# Shaping a minibinder against soybean trypsin inhibitor KTI1

The target was the Kunitz-type trypsin inhibitor KTI1 from Glycine max: QFVLDTDDDPLQNGGTYYMLPVMRGKGGGIEVDSTGKEICPLTVVQSPNELDKGIGLVFTSPLHALFIAERYPLSIKFGSFAVITLCAGMPTEWAIVEREGLQAVKLAARDTVDGWFNIERVSREYNDYKLVFCPQQAEDNKCEDIGIQIDDDGIRRLVLSKNKPLVVQFQKFRSSTA

The starting design was a 72-residue helical minibinder: MGKHLKKKIIEILQELLDVEETGNFEDFEEFKEEYKDMVESEDVDNYPSQEDALSAMIARLRTALAELEAMQ

Modelled complex:
């Protein structure tokens, strides 16, 4: 089944979309921030401002398909923003970084887990989805849900979580001309 | 967006603008070592002078900061 955006259109392979939480009052779209002492690698985070749509995300599947379907292997990157390339020499694609018992999404090349992201529907009636990460070397091919963990600095990090997934909808990216 | 990132960029810009004003490029060399993940060789080593490399880094950081502020 195709993944549908908020206009009930299939997501295009290589298309750009905002990924927005369904639950009100639980933050906004997806962006980047720094965590710890260093700027690089950038950390994928959820905006604390529910009115902020974040940065557009580009979803690409290596399957030669025009549209994205559920459980397709995906790579994810942010759209073209200067801040996304601030860490020269580091990738702009999302990776799972495993460090000190936390598996978090960062724009990093080191300490990464091989695998693919997938999108799974979580509602029969609405275009509500969750993002999961499927490690390439998983013993029983299990995927892990991506959820939000708020760190000590209040940063809302995207992490692999066994508990509550972040439930989202995908909205077409449009340049704002307010 | 990027509250901690914005704060760090502003701090770095202030340091680099001080270098530009004083001409103390020993401080720029320290910056390049401390923030090597931000300052790759093609950003710095491909310029004909340290002044040009410094100006390019300042411009790059200003663009990133403007982007972050526009997302507010």
């Amino acid at each position: 089944q195709f993944v549908l955006d908020t206009d009930d259109d299939p997501l295009q392979n290589g298309g750009t979309y905002y990924m927005l939480p369904v639950m009100r009052g639980k933050g906004g779209g997806i962006e980047v921030d720094s965590t710890g002492k260093e700027i690089c690698p950038l950390t994928v985070v959820q905006s604390p401002n529910e009115l902020d749509k974040g940065i557009g995300l580009v979803f690409t599947s290596p399957l030669h398909a025009l549209f994205i379907a559920e459980r397709y292997p995906l790579s994810i990157k942010f759209g073209s923003f200067a801040v996304i390339t601030l860490c020269a020499g580091m990738p702009t694609e999302w990776a799972i970084v495993e460090r000190e018992g936390l598996q978090a999404v960062k724009l990093a090349a080191r300490d990464t887990v091989d695998g693919w992201f997938n999108i799974e529907r979580v509602s029969r009636e609405y275009n509500d989805y969750k993002l999961v990460f499927c490690p390439q070397q998983a013993e029983d091919n299990k995927c892990e849900d991506i959820g939000i963990q708020i760190d000590d600095d209040g940063i809302r990090r995207l992490v692999l979580s066994k508990n509550k997934p972040l439930v989202v909808q995908f909205q077409k990216f449009r340049s704002s001309t307010a | 967006m990027g509250k901690h990132l914005k704060k760090k960029i502003i701090e770095i810009l202030q340091e680099l603008l001080d270098v530009e004003e004083t001409g103390n490029f020993e401080d720029f060399e320290e910056f390049k070592e401390e923030y090597k993940d931000m300052v790759e060789s093609e950003d710095v080593d491909n310029y004909p002078s340290q002044e040009d490399a410094l100006s390019a880094m300042i411009a790059r950081l200003r663009t990133a900061l403007a982007e972050l502020e526009a997302m507010q």

The site consisted mostly of loops. The binder's helix 1 began against the polar target residues D33 and S34, helix 2 lay over hydrophobic target I39 and L86, and helix 4 followed the target loop from F81 to L86.

All structures and outcomes here were computed, and none was confirmed by experiment. Each step applied substitutions to the incumbent, the best design so far. Substitutions always refer to the binder, and target residues are marked as such.

## The N-terminus and helix 1

Step 1 introduced H4N/D43N/M71L, and computationally this binder probably bound less well than the starting design. In helix 1, N4 kept the histidine's contacts with target D33 and I155 and added a hydrogen bond to target D153. Position 43, in helix 3, had no steady contact either way, and L71 in helix 4 lay against target F81 as methionine had. These contacts did not explain the likely loss, and the starting design stayed.

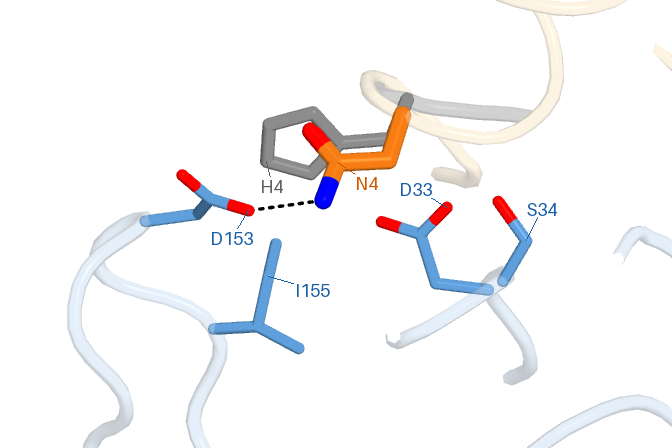
H4N is shown near target D33, S34, D153 and I155, with the old side chain gray, the new one orange and target residues blue. These views use one predicted model apiece and draw its polar contacts as dashes; a bond that most other predictions lack is treated as absent in the text.

In step 2, the G2F mutant was expected to bind more tightly than the incumbent. Glycine, in the N-terminal loop, had only grazed target E31, V32 and D33, whereas phenylalanine packed against target V32 and I55. Covering these hydrophobic side chains with a ring plausibly outweighed the backbone hydrogen bonds that the binder's H4 and L5 lost. G2F was carried forward.

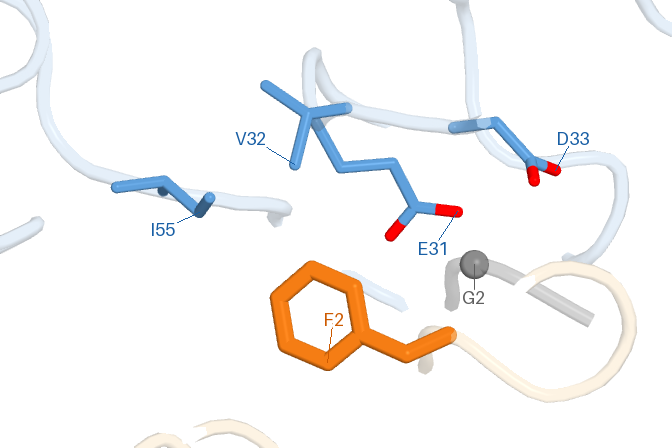
G2F is shown with target E31, V32, D33 and I55.

Step 3 tried I12M, and in the modelled complex the variant bound about as favorably as the incumbent. Isoleucine, further along helix 1, had just brushed target I39, and methionine found no lasting contact. The position seemed too peripheral for this exchange to matter, and I12 remained.

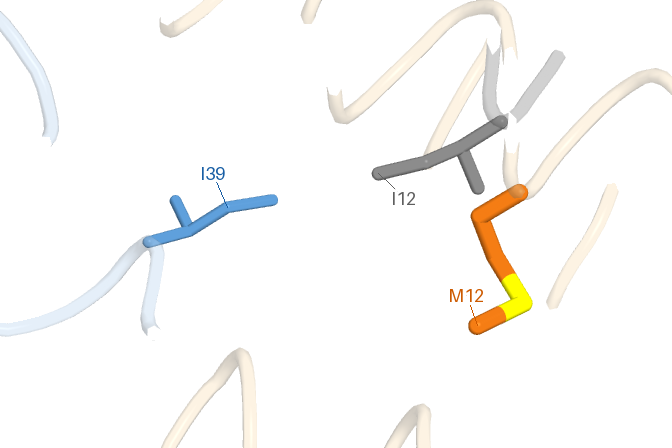
I12M is shown beside target I39.

## The helices along the target's loops

Step 4 altered the binder by K8L/T63V/E67Q, leaving its predicted grip about as it was. L8 traded lysine's hydrogen bonds to target S34 and G36 for packing against target K37 and I39. In helix 4, position 63 lost a faint contact with target T85, while Q67 kept a hydrogen bond to that threonine but lost glutamate's other contacts. The binder also shifted on the target, so gains and losses may have cancelled. The incumbent stayed.

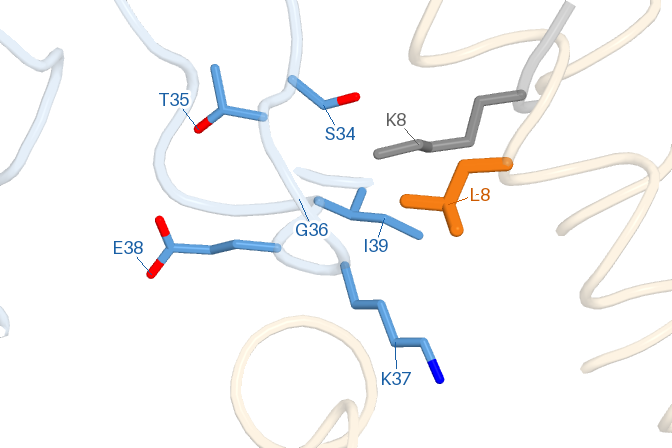
K8L is shown along the target loop from S34 to I39.

In step 5, the predicted effect of I9V/E67Q on binding was roughly neutral. In helix 1, I9 had skimmed target I39, while V9 rested on target L86. Q67 preserved the hydrogen bonds to the backbone and side chain of target T85, as an amide readily can, but lost the packing against target I84 and T85. Neither substitution was kept.

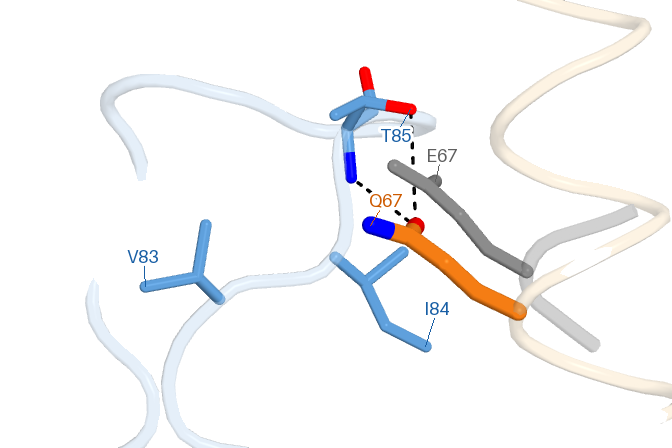
E67Q is shown with target V83, I84 and T85.

Step 6 made M38V, which, per the model, left affinity about unchanged. In helix 2, M38 had formed main-chain hydrogen bonds with the backbone of target I39 and C40. With the binder repositioned, valine instead packed against target I39 and L86. Hydrophobic contact may have compensated for the lost backbone pairing, and M38 was retained.

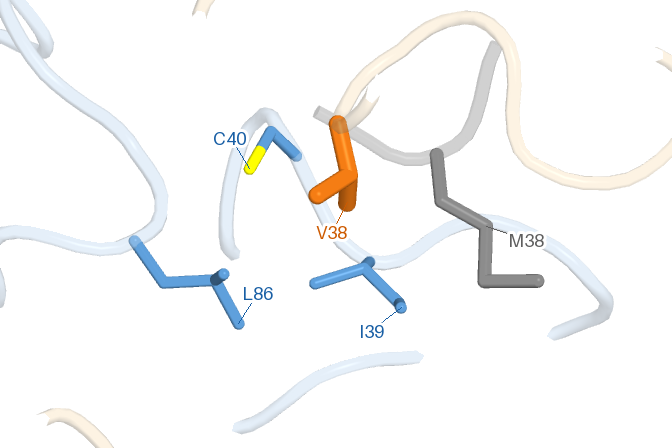
M38V is shown with target I39, C40 and L86, the old binder laid onto the new pose.

Step 7 introduced L68W, and computationally this binder bound less well than the incumbent. Leucine in helix 4 had sat against target I84, which tryptophan hardly touched despite its size. The rigid indole probably fitted this spot poorly, a reminder that a larger hydrophobic residue need not bury more surface. The substitution was dropped.

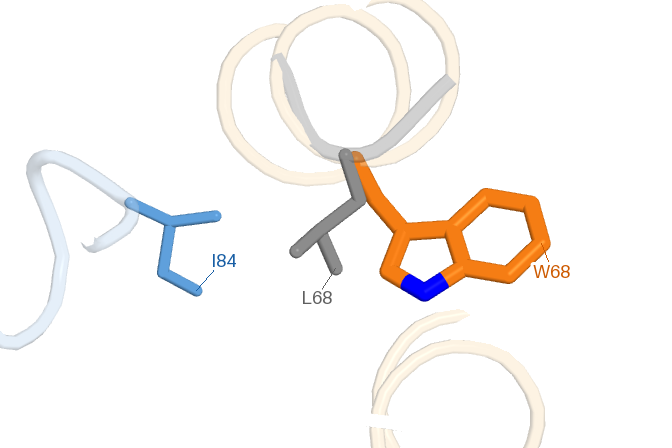
L68W is shown with target I84, the old binder laid onto the new pose.

In step 8, the R60I/E67Q/L68M mutant was expected to bind more tightly than the incumbent. All three positions lay in helix 4. Arginine had only grazed target L86, whereas I60 packed against it, a natural pairing of aliphatic side chains. Q67 reproduced glutamate's contacts with target I84 and T85, and flexible M68 kept the packing on target I84 that tryptophan had lost. The new hydrophobic contact was a plausible contributor, but this step could not divide the credit. All three were carried forward.

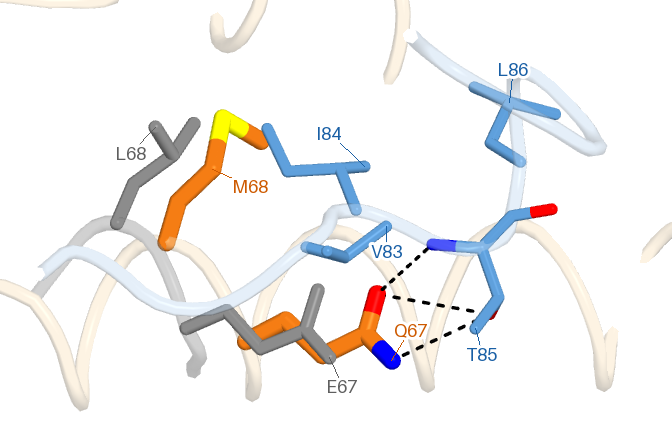
E67Q and L68M are shown with target V83, I84, T85 and L86.

## Helix 1 and the end of helix 2

Step 9 tried K3R/Q14E, and in the modelled complex the variant bound slightly more favorably than the incumbent. In helix 1, R3 made the same backbone hydrogen bond to target D33 as lysine had, and position 14 had no steady contact before or after. The binder's H4 gained hydrogen bonds to target S34 while giving up a side-chain bond to target D33 and packing on target I155. The cause of the small gain was unclear, but both substitutions joined the incumbent.

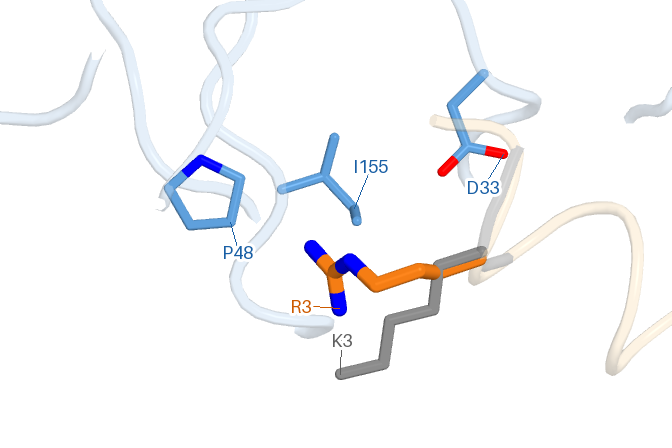
K3R is shown with target D33, P48 and I155.

Step 10 altered the binder by H4T/K8Y/E40Y, which greatly loosened its predicted grip. Histidine had hydrogen-bonded to target S34 and D153 and packed against target T35; the shorter threonine lost these contacts, though it bonded to target D33. Y8 stayed on target I39 and exchanged target K37 for S34 and G36. In the loop after helix 2, E40 had packed against target C40 and formed a salt bridge with target R110, but tyrosine only brushed them. Any of these changes could have contributed, and the set was discarded.

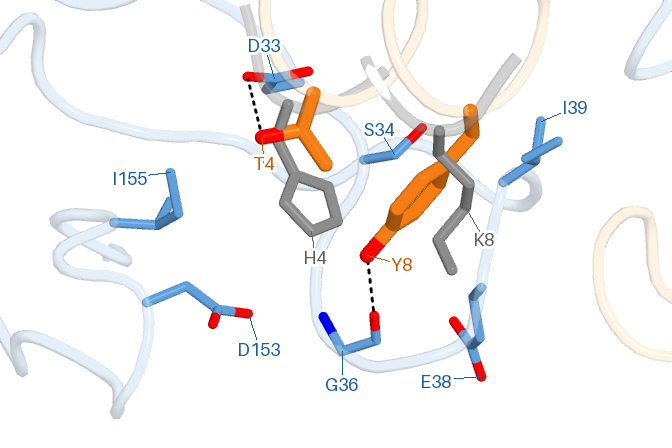
H4T and K8Y are shown with target residues including D33, S34, G36, I39 and D153.

In step 11, the predicted effect of R3K/K8L/V39P on binding was unfavorable. K3 kept the backbone bond to target D33, and L8 held target K37 but lost target I39. V39, at the end of helix 2, had nestled among target I39, C40 and L86, while proline touched target C40 and M90 instead. The binder's neighboring M38 also lost its backbone pairing, perhaps because proline constrained the main chain. The incumbent stayed.

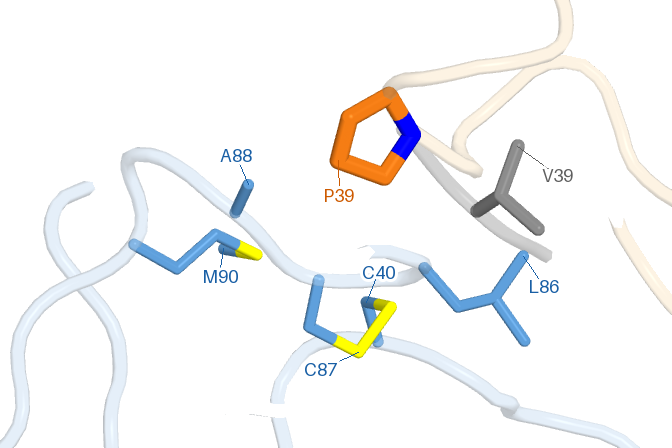
V39P is shown with target C40, L86, C87, A88 and M90, the old binder laid onto the new pose.

Step 12 made E40V, which, per the model, did little to affinity. Valine gave up the salt bridge to target R110 and only skimmed target C40 and M90. The bridge therefore seemed dispensable, as exposed ion pairs often are, and its loss alone was unlikely to explain step 10. E40 remained.

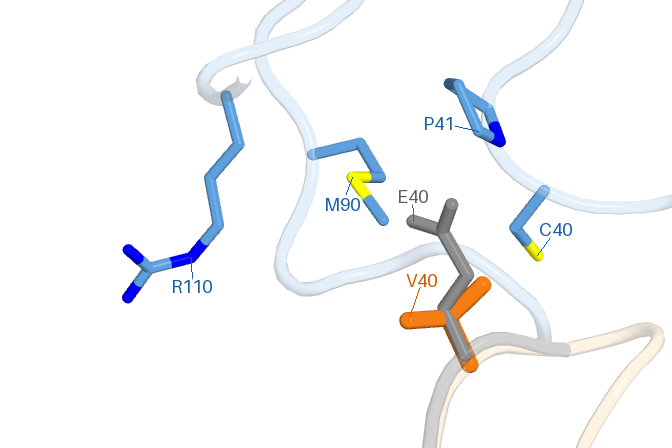
E40V is shown with target C40, P41, M90 and R110.

Step 13 introduced K8L/V39P, and computationally this binder bound less well than the incumbent. As in step 11, L8 lost target I39, P39 lost target I39 and L86, and M38 lost its backbone pairing, so the decline did not require R3K. Because K8L had been tolerated in step 4, proline was the likelier cause, although that comparison involved other substitutions and an earlier incumbent. The pair was dropped.

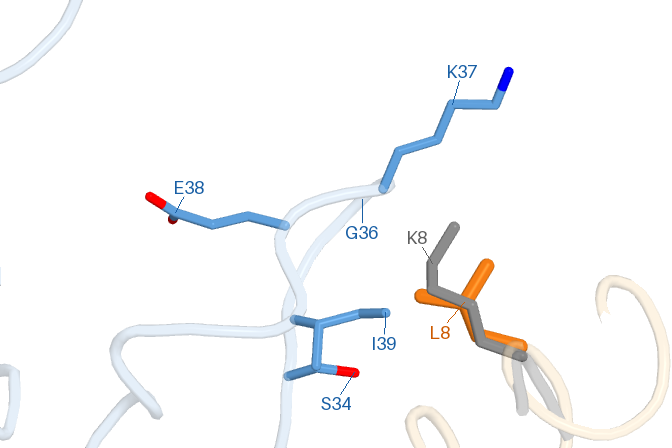
K8L is shown with target S34, G36, K37, E38 and I39.

## Helix 4 and the N-terminus

In step 14, the Q67E mutant was expected, with some doubt, to bind less tightly than the incumbent. Glutamate made the same kinds of contact with target I84 and T85, so the local contacts offered no explanation, though the binder's F2 lost its backbone pairing with target V32 and its packing on target I84. This reversal isolated one part of step 8 and suggested that the neutral amide helped in this background, even though the sets containing it in steps 4 and 5 had brought no gain. Q67 stayed.

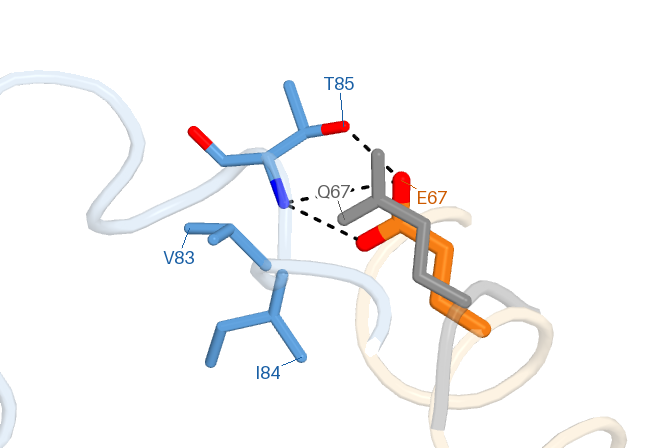
Q67E is shown with target V83, I84 and T85.

Step 15 tried M1F/H4Y, and in the modelled complex the variant bound far less favorably than the incumbent. M1 had lain against target E31 and I55, and H4 had linked target D33, S34 and D153. The variant could not be placed reliably on the target, so its contacts could not be read. The bulkier rings may have crowded this end of the site, but neither could be blamed separately. Both were discarded.

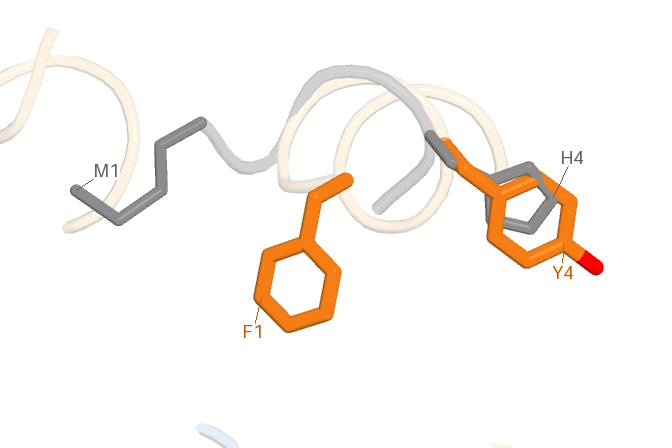
H4Y and M1F are shown with the old binder laid onto the new pose and no target residue near enough to draw.

## The interface as a whole

The best design was the incumbent from step 9, carrying G2F/K3R/Q14E/R60I/E67Q/L68M: MFRHLKKKIIEILEELLDVEETGNFEDFEEFKEEYKDMVESEDVDNYPSQEDALSAMIAILRTALAQMEAMQ

It was predicted to bind far better than the starting design, and its interface was modelled with confidence.

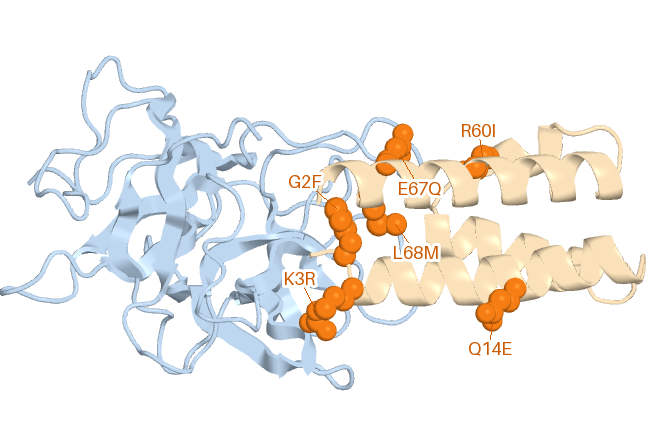
The whole final complex is shown with the target pale blue, the binder pale orange and side chains that differ from the start as orange spheres.

At the N-terminus, the predictions favored hydrophobic side chains: M1 against target E31 and I55, and F2, the only single substitution to improve the design, against target V32 and I84. The backbone of binder residues 3 to 5 bonded to target D33. Histidine appeared best at position 4, reaching target S34 and D153, although its replacements were only tried alongside other substitutions.

In helix 2, they favored an undisturbed M38 backbone paired with target I39 and C40, and aliphatic V39 against target I39 and L86. In helix 4, they favored nonpolar I60, L61 and A64 around target L86, probably a neutral amide at 67 for target T85, and flexible M68 and M71 over target I84, with M71 also reaching target F81 and A82.

Binder positions 12 and 40 tolerated the single substitutions tried. The predictions argued against tryptophan at 68, aromatic replacements at 1 and 4 together, the H4T/K8Y/E40Y combination and, most likely, proline at 39.